Interviewer: The target is a minor tail protein from an unclassified member of the Caudoviricetes, the tailed viruses of bacteria and archaea, and the chain shown may be one domain of it. The binder is a small protein of four helices. Here are the two starting sequences.

Target: MTAPTPPADAQWGIQWEVFIQPDGRPGPPQQPEYTQPYPVSYDDNGQPIPLTEDQQTANAAAYAQYLSLLEQWREDITAYDAQTAALISDDANWRTTVFSAADEATARTMYPIIKQGNEGNPQTRNFILVWALPVNWTAAPE
Starting binder: SEELREFAEELEERLYEYFEEIDDREEREDYLEEMKEEYLESFELYSPEEEAVILIFANFFTAGYDTRDLREQYERMKRSFEKFLESL

Predicted structure:
Amino acid sequence: MTAPTPPADAQWGIQWEVFIQPDGRPGPPQQPEYTQPYPVSYDDNGQPIPLTEDQQTANAAAYAQYLSLLEQWREDITAYDAQTAALISDDANWRTTVFSAADEATARTMYPIIKQGNEGNPQTRNFILVWALPVNWTAAPE
Amino acid sequence: SEELREFAEELEERLYEYFEEIDDREEREDYLEEMKEEYLESFELYSPEEEAVILIFANFFTAGYDTRDLREQYERMKRSFEKFLESL
């Protein structure tokens, strides 16, 4: 079956889909940061002042905790990304939009540009050139 | 064309400012509103090619998830768009 031929007075546009996240989805888990409890300080000659054994032990313990939190974060961000991919794969999370162009020539000029320019944007898909019959209002019976 | 390339480079500079130089969330939202006012409220004043470029960048700002690091997407978009401009 062939597509219908657009009439001379057709309205023209470009249609695509945009990904819409579900309302209230939290952002990605925050990557932990390490702050050394006893940072190195320097004397007037620029030489490091030695830390006590207790300070070294505290720094090592804090670093071990940081590494544990970082490993947990890697698991959490991996799960978050998998959830994002699942949401993107679900057609219910996509909205169709149509940009209405001034005429056929304008739409045909814009279409390849919009399609190519969005190739790197995974939150858009299914770009297609479209037309529609114009709206003509008719008086309702009294 | 050279005029379209200059226009696209202006918008790329706006993206750079938005993603790289503005750290405060409220300032980013204000900047985005200024861009919407400049480009979308006067949309009919632009050529069809410029309108298409504006819509490409608008799609980055209507994205549905928090992409604190859109740098990779920005670089891919830039490379893809530069290839398009070379074809003109």
């Amino acid at each position: 079956m062939t597509a219908p031929t657009p009439p001379a007075d057709a309205q023209w546009g470009i249609q695509w889909e945009v990904f819409i996240q579900p309302d209230g989805r939290p952002g990605p888990p925050q990557q932990p940061e390490y702050t050394q409890p006893y940072p190195v300080s320097y004397d007037d000659n620029g030489q490091p002042i030695p830390l006590t054994e207790d300070q070294q032990t505290a720094n090592a313990a804090a670093y071990a905790q940081y590494l544990s939190l970082l490993e947990q974060w890697r698991e959490d961000i991996t799960a978050y990304d998998a959830q994002t991919a699942a949401l993107i794969s679900d057609d219910a999370n996509w909205r169709t939009t149509v940009f209405s162009a001034a005429d056929e020539a304008t739409a045909r000029t814009m279409y390849p540009i919009i399609k190519q320019g969005n190739e790197g944007n995974p939150q858009t898909r299914n770009f297609i050139l479209v037309w529609a019959l114009p709206v003509n209002w008719t008086a309702a019976p009294e | 064309s050279e005029e379209l390339r200059e226009f696209a480079e202006e918008l790329e500079e706006r993206l750079y400012e938005y993603f790289e130089e503005i750290d405060d969330r409220e300032e980013r939202e204000d900047y985005l509103e200024e861009m919407k006012e400049e480009y979308l409220e006067s949309f009919e004043l632009y050529s069809p090619e410029e309108e298409a470029v504006i819509l490409i960048f608008a799609n980055f700002f209507t994205a549905g998830y928090d992409t604190r690091d859109l740098r990779e997407q920005y670089e891919r978009m830039k490379r893809s768009f530069e290839k398009f401009l070379e074809s003109l």

What does the site look like?

Designer: Its centre is a helix on the target that offers Thr106, Thr109, Met110, Ile113, Ile114, Gln116, Gly117 and Asn118. Beside it lie the aromatic residues Trp16 and Phe99 on strands, and around the edge are loops carrying Gln21, Pro28 and the stretch from Gly120 to Thr124. So the middle is greasy and the rim is more polar. The binder's third helix does most of the covering, with help from helices 2 and 4 and the loop between helices 3 and 4. The structures and the binding effects I describe are all computed, not measured, and could be mistaken.

Interviewer: Begin on helix 3, with tyrosine in place of Glu49. How does that variant fare against the target compared with the starting design?

Designer: It is predicted to fare far worse. Glu49 rests against the target's Thr109 and Ile113. With tyrosine there, the model no longer settles on a clear way of docking, so there are no new contacts to read. My inference is that the bulky ring is hard to fit where a slimmer side chain lay. The starting design stays the running best.

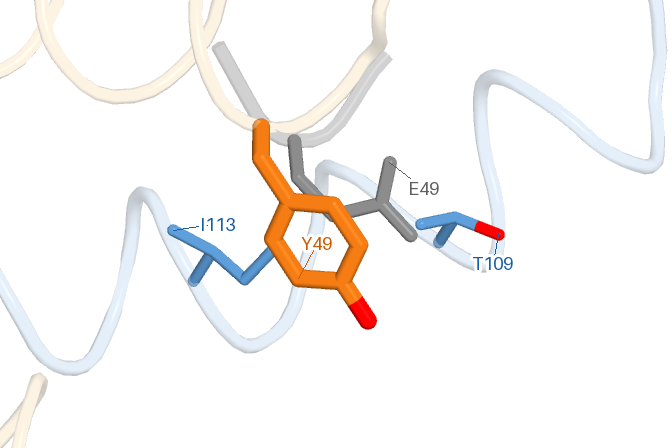
Tyrosine (orange) in place of the binder's Glu49 (gray), with the target's Thr109 and Ile113 in blue. The close-ups each come from a single predicted structure, whose polar contacts are dashed; the description keeps to bonds found in a majority of the models.

Interviewer: Next, a double swap on the same helix: aspartate in place of Ile56 and threonine in place of Phe60. What is the expected affinity change?

Designer: A large decrease, by prediction. Ile56 sits against the target's Ile113, Ile114 and Gly117, and Phe60 covers Asn121. With both swaps made, the docking becomes uncertain. A charged aspartate facing two isoleucines is a likely cause, but the pair was made together, so threonine may share the blame. Neither swap is kept.

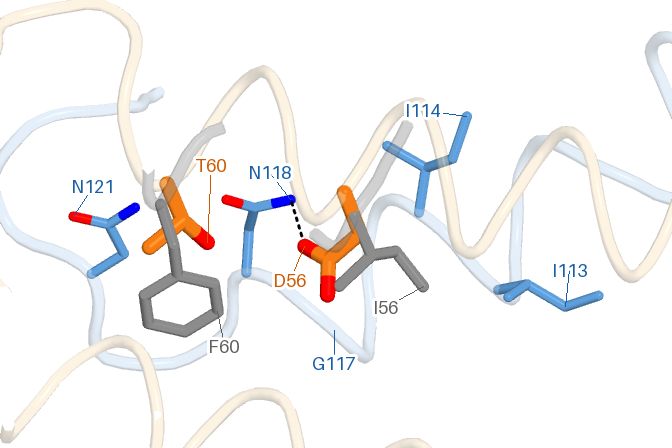
Aspartate in place of Ile56 and threonine in place of Phe60, near the target's Ile113, Ile114, Gly117, Asn118 and Asn121.

Interviewer: Now glutamine in place of Glu51. In your view, is that variant a gain or a loss for binding?

Designer: Seemingly a gain, according to the model. Glu51 lies against the target's Met110, and Gln51 does the same, so the contact itself doesn't change. What changes is the charge: glutamine is about the same size but neutral, which probably suits a greasy methionine better. Gln51 is carried forward into the running best.

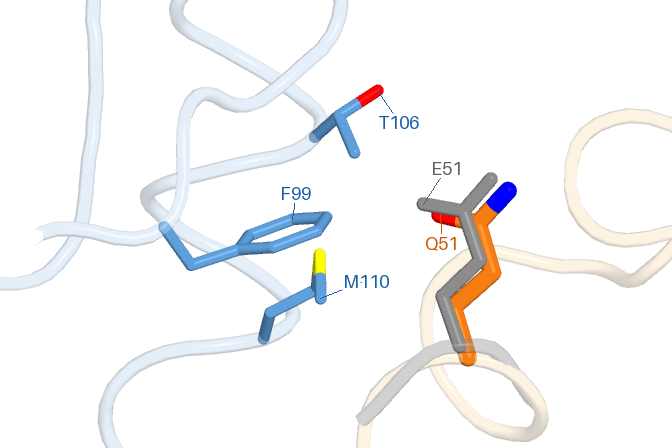
Glutamine in place of Glu51, beside the target's Phe99, Thr106 and Met110.

Interviewer: Back to Ile56, this time with histidine in its place and nothing else altered. Any binding penalty?

Designer: Yes, a large one is predicted. Again the isoleucine's contacts with Ile113, Ile114 and Gly117 are given up, and again no dependable docking emerges. Histidine is more polar than isoleucine and carries a ring, so it is probably a poor match for that greasy patch. Ile56 stays.

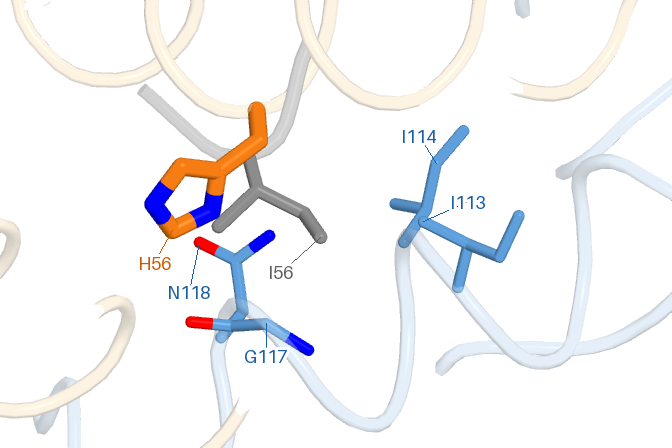
Histidine in place of Ile56, near the target's Ile113, Ile114, Gly117 and Asn118.

Interviewer: Then glutamine in place of Phe43, on helix 2, together with glycine in place of Ile56. Is this pair likely to make the binder stickier toward the target?

Designer: No, it is likely to be far less sticky. Phe43 packs against the target's Phe99, while Gln43 only grazes Phe99, Ala101 and Ala102. Gly56 has no side chain to offer and keeps just a faint touch on Asn118. The whole binder shifts, and Asn59 loses its hydrogen bond to Asn118, though Phe60 now reaches that residue. Both swaps remove greasy surface, which probably hurts, but their shares can't be separated. Both are dropped.

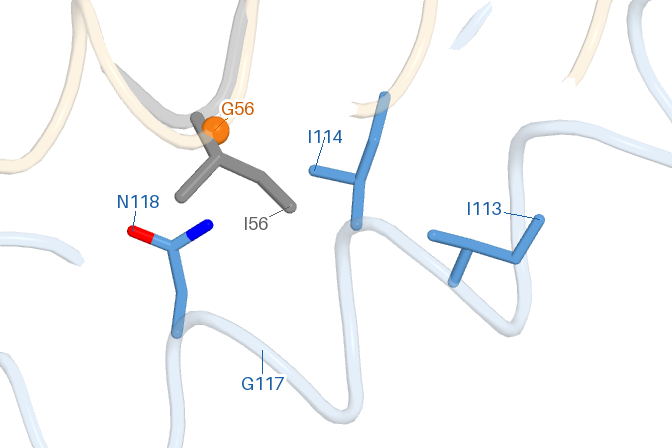
Glycine in place of Ile56, near the target's Ile113, Ile114, Gly117 and Asn118.

Interviewer: Moving to the loop after helix 3: histidine in place of Asp66. How does this variant compare with the running best?

Designer: The prediction puts them about equal. Asp66 leans on the target's Pro28. His66 instead makes a hydrogen bond to Gln21 through its own backbone, while Gly64 loses its backbone bond to that same glutamine and Tyr65 stops packing on Gln123. The exchange seems to even out. The running best keeps Asp66.

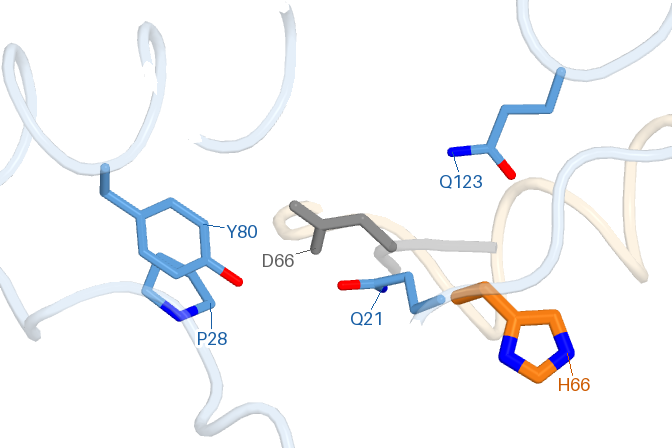
Histidine in place of Asp66, near the target's Gln21, Pro28, Tyr80 and Gln123.

Interviewer: Another pair: isoleucine in place of Leu55, on helix 3, and tyrosine in place of Arg68, in the loop. What affinity change do you expect?

Designer: An increase, as modelled. Leu55 packs on the target's Phe99 and Ile114; Ile55 keeps both and adds Trp16. Arg68 hardly meets Pro28, whereas Tyr68 rests on Thr84. Gly64's backbone hydrogen bond to Gln21 is lost along the way. More nonpolar contact probably helps, but the two swaps were never tried apart, so neither can claim the credit. Ile55 and Tyr68 both join the running best.

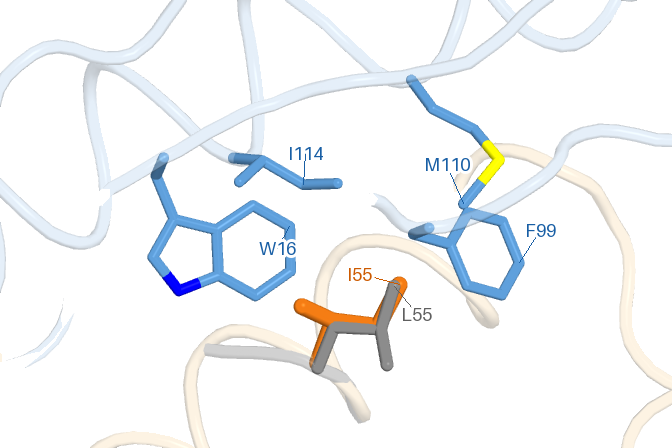
Isoleucine in place of Leu55, beside the target's Trp16, Phe99, Met110 and Ile114.

Interviewer: Phe60 again, now with histidine in its place and no companion swap. Does it look like a gain or a loss?

Designer: A gain, it seems, going by the prediction. Phe60 packs on the target's Asn121 alone, and His60 packs on both Asn118 and Asn121. Histidine keeps a flat ring but is more polar than phenylalanine, which plausibly suits a pair of asparagines. His60 goes into the running best.

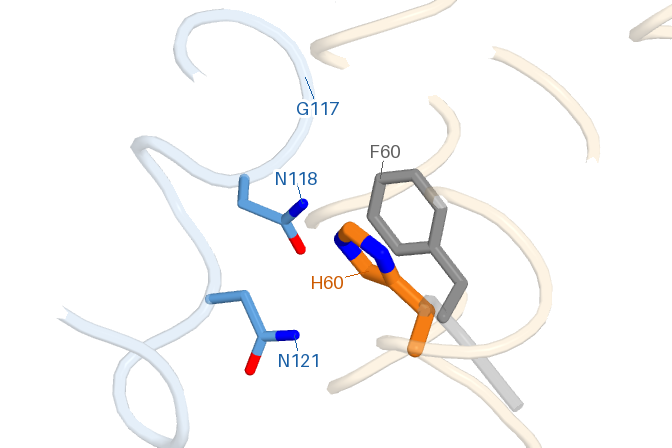
Histidine in place of Phe60, near the target's Gly117, Asn118 and Asn121.

Interviewer: Histidine in place of Ala52, on helix 3, comes with tryptophan in place of Arg76, on helix 4. Is there a binding penalty?

Designer: Yes, a heavy one is predicted. Ala52 sits close against the target's Met110, Ile113 and Ile114, and Arg76 forms a salt bridge with Asp81. With both replaced, the model can't place the binder with any certainty. A larger side chain at 52 may not fit, and tryptophan can't form that salt bridge, but the result doesn't say which matters more. Ala52 and Arg76 remain.

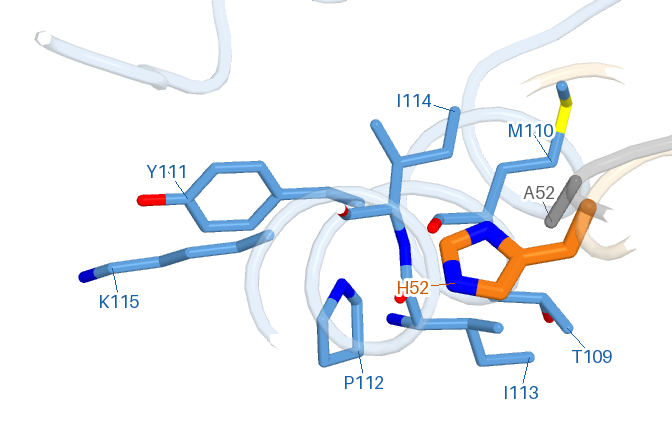
Histidine in place of Ala52, with the variant laid onto the earlier design's pose, near the target's Met110, Ile113 and Ile114.

Interviewer: Ile56 once more, with valine in its place. Is that likely to make the binder stickier?

Designer: No, stickiness is likely unchanged. Val56 still packs on the target's Ile114 and Gly117 but gives up Ile113, and Leu70 picks up a contact with Pro28. Valine is slightly smaller than isoleucine and just as greasy, which probably explains why so little is lost. The running best keeps Ile56.

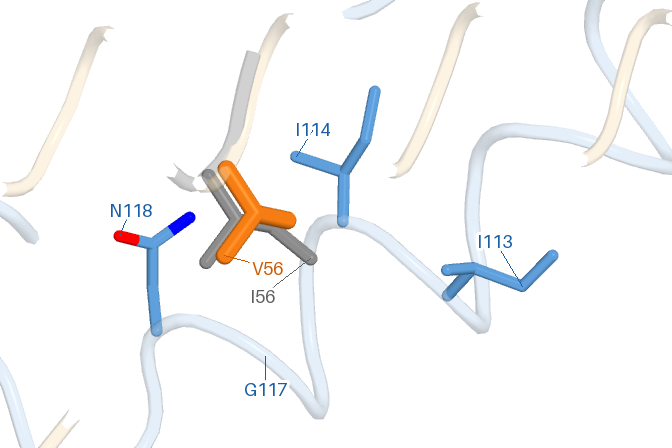
Valine in place of Ile56, near the target's Ile113, Ile114, Gly117 and Asn118.

Interviewer: What about phenylalanine in place of Arg71, on helix 4? How does it fare beside the running best?

Designer: About equally, the model suggests. Neither Arg71 nor Phe71 holds a steady contact with the target, which is probably why the swap matters so little. Nearby, Tyr68 gains packing on Gln21 and Tyr65 loses its packing on Gln123. Arg71 stays.

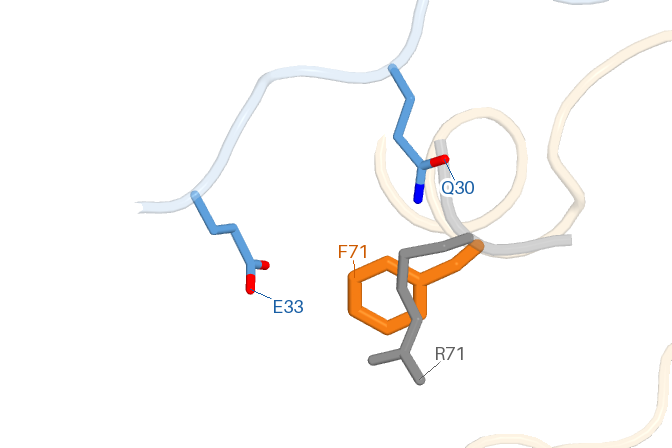
Phenylalanine in place of Arg71, near the target's Gln30 and Glu33.

Interviewer: Next, asparagine in place of His60 and valine in place of Phe84, on helix 4. The expected affinity change?

Designer: A large decrease is predicted. His60 packs on the target's Asn118 and Asn121, but Asn60 only skims them and Gly117. Phe84 packs on Ile113 and Gly117; Val84 keeps Ile113 and trades the glycine for Gln116. The binder also shifts, and Ser80 moves its hydrogen bond from the backbone of Gly120 to that of Gly117. Both new side chains are smaller and lack a ring, which may loosen the fit, though the pair can't be split. Neither is kept.

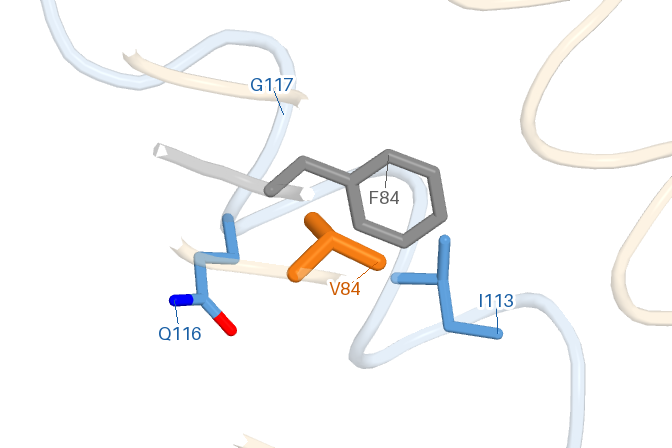
Valine in place of Phe84, with the old binder laid onto the new pose, near the target's Ile113, Gln116 and Gly117.

Interviewer: Serine in place of Glu49 now, along with tyrosine in place of His60. A gain or a loss, would you say?

Designer: Seemingly a loss, by the model's reckoning. Ser49 is short and scarcely reaches Thr109 and Ile113, where Glu49 packs. Tyr60 keeps Asn121 and gains a hydrogen bond to the backbone of Gly117, but no longer packs on Asn118. Gln51 also comes away from Met110. The thinner contact at 49 may be part of the reason, but the swaps came together. Glu49 and His60 stay.

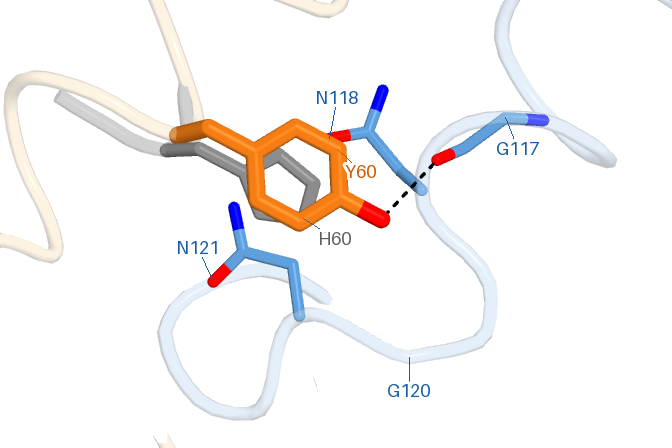
Tyrosine in place of His60, near the target's Gly117, Asn118, Gly120 and Asn121.

Interviewer: On helix 4, asparagine in place of Arg71 and alanine in place of Gln73. Any binding penalty?

Designer: None is predicted, and no bonus either. Position 71 has no steady contact before or after. Gln73 makes only a faint touch on the target's Pro28 and Gln123, and Ala73 makes none. There was probably too little contact here to lose. The running best is unchanged.

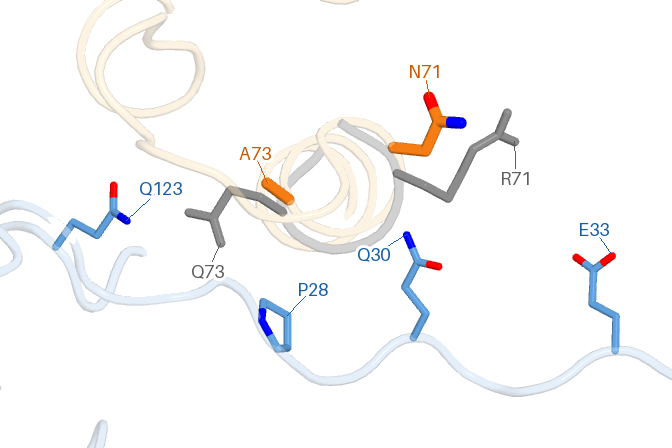
Asparagine in place of Arg71 and alanine in place of Gln73, near the target's Pro28, Gln30, Glu33 and Gln123.

Interviewer: Threonine in place of Ser47, in the loop leading into helix 3. Does that likely make the binder stickier?

Designer: No, it likely makes no difference. Neither side chain holds a steady contact with the target, and the two are chemically alike: both small, both with a hydroxyl group. Ser47 stays.

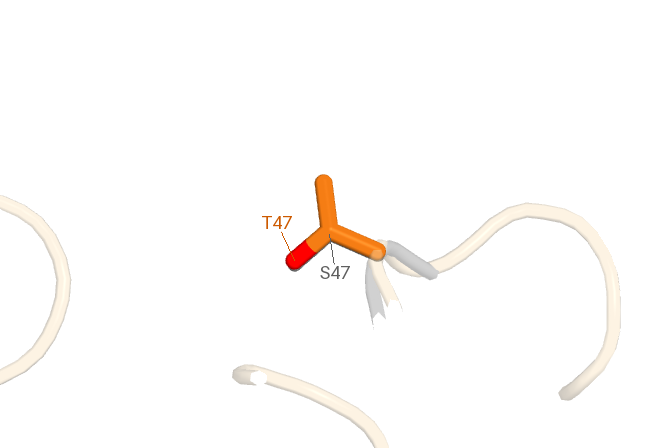
Threonine in place of Ser47, where no target residue is close enough to be drawn.

Interviewer: His60 again, with glutamine in its place and nothing else altered. How does this one compare?

Designer: It is predicted to fare far worse. Gln60 just brushes the target's Asn118 and Asn121, where His60 packs on both, and the binder shifts on the site. Glutamine is polar too, so polarity alone doesn't seem to be enough; the flat ring probably matters. His60 is retained.

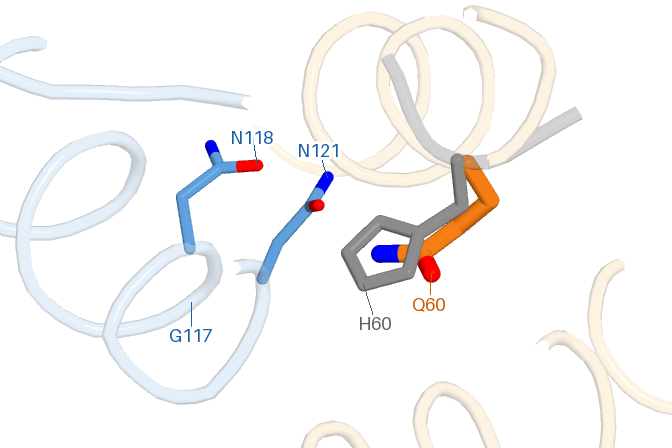
Glutamine in place of His60, near the target's Gly117, Asn118 and Asn121.

Interviewer: Then methionine in place of Gly64, in the loop, and tyrosine in place of Ser80, on helix 4. What affinity change is expected?

Designer: A decrease, according to the prediction. Ser80 makes hydrogen bonds to the backbone of the target's Gly120 and Asn121. Tyr80 still packs on Gly120 but makes neither bond. Gly64's light touch on Phe19 and Gln123 disappears with methionine, and His60 loses its packing on Asn118. The lost hydrogen bonds are a plausible cause, though methionine may contribute. Both swaps are dropped.

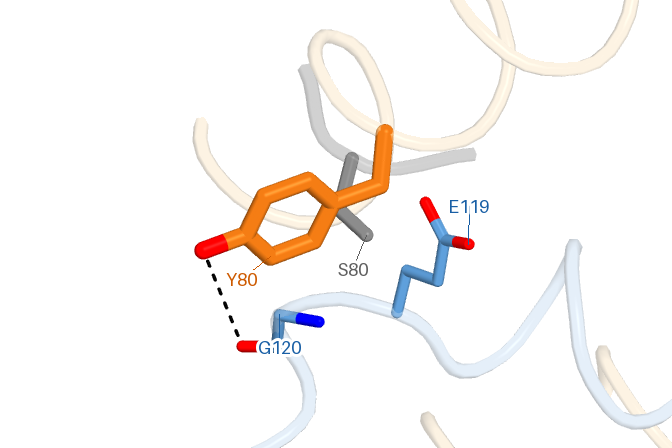
Tyrosine in place of Ser80, with the old binder laid onto the new pose, near the target's Glu119 and Gly120.

Interviewer: And glutamate in place of Tyr65, in the loop. A gain or a loss for binding?

Designer: Seemingly a loss, as computed. Tyr65 packs on the target's Gln123 and hydrogen-bonds to it; Glu65 has no steady contact at all, and Ser80 loses its bond to the backbone of Gly120. Earlier variants gave up Tyr65's packing and still came out level, so the missing hydrogen bonds are the likelier reason. Tyr65 stays.

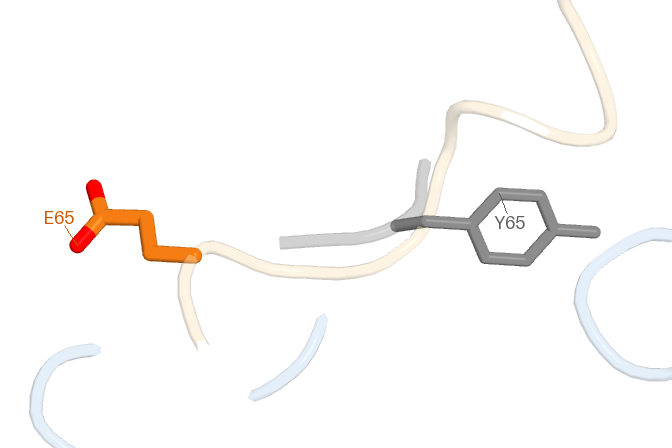
Glutamate in place of Tyr65, with the old binder laid onto the new pose, where no target residue is close enough to be drawn.

Interviewer: That was the last variant. Where does the design end up?

Designer: With the running best as it stood after histidine replaced Phe60. It differs from the start by four swaps: Gln51, Ile55, His60 and Tyr68. It is predicted to bind far better than the starting design, and its modelled docking is confident.

Final design: SEELREFAEELEERLYEYFEEIDDREEREDYLEEMKEEYLESFELYSPEEQAVIIIFANHFTAGYDTYDLREQYERMKRSFEKFLESL

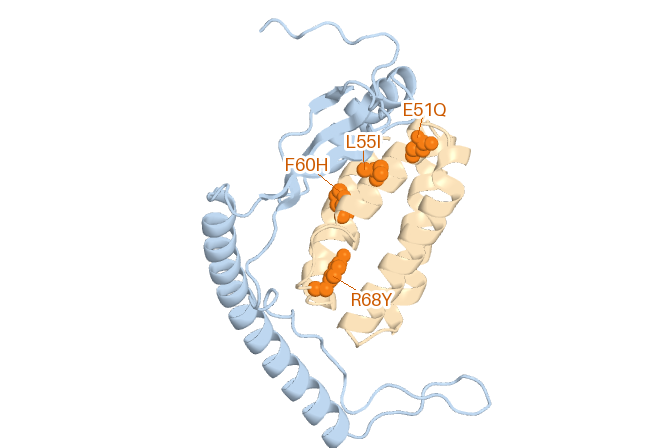
The whole final complex, with the target in pale blue, the binder in pale orange and the side chains that differ from the start as orange spheres.

Interviewer: So what does this target want from a binder?

Designer: Above all, the predictions favor a greasy face on helix 3. Position 56 wants a branched, nonpolar side chain: isoleucine and valine come out level, while aspartate, histidine and glycine all appear in variants that fare far worse. Isoleucine at 55 suits Trp16, Phe99 and Ile114, though its benefit was seen only alongside Tyr68. At 51, over Met110, neutral glutamine is favored over charged glutamate.

At the edge of that face, position 60 meets two asparagines and favors histidine. Phenylalanine is weaker in the predictions and glutamine much worse; asparagine and tyrosine also did poorly, but only in paired swaps. Position 49 is best left as glutamate, and a bulky tyrosine there should be avoided.

Around the rim, the advice is to keep Tyr65 for its hydrogen bond to Gln123. Keeping Ser80 for the backbone of Gly120 and Asn121, Arg76 for Asp81, a small alanine at 52, and phenylalanine at 43 and 84 also looks sensible, but these were only changed in pairs, so the case for each is less certain. Positions 47, 66, 71 and 73 seem tolerant of the swaps tried, which makes them unpromising places to look for a predicted gain in binding.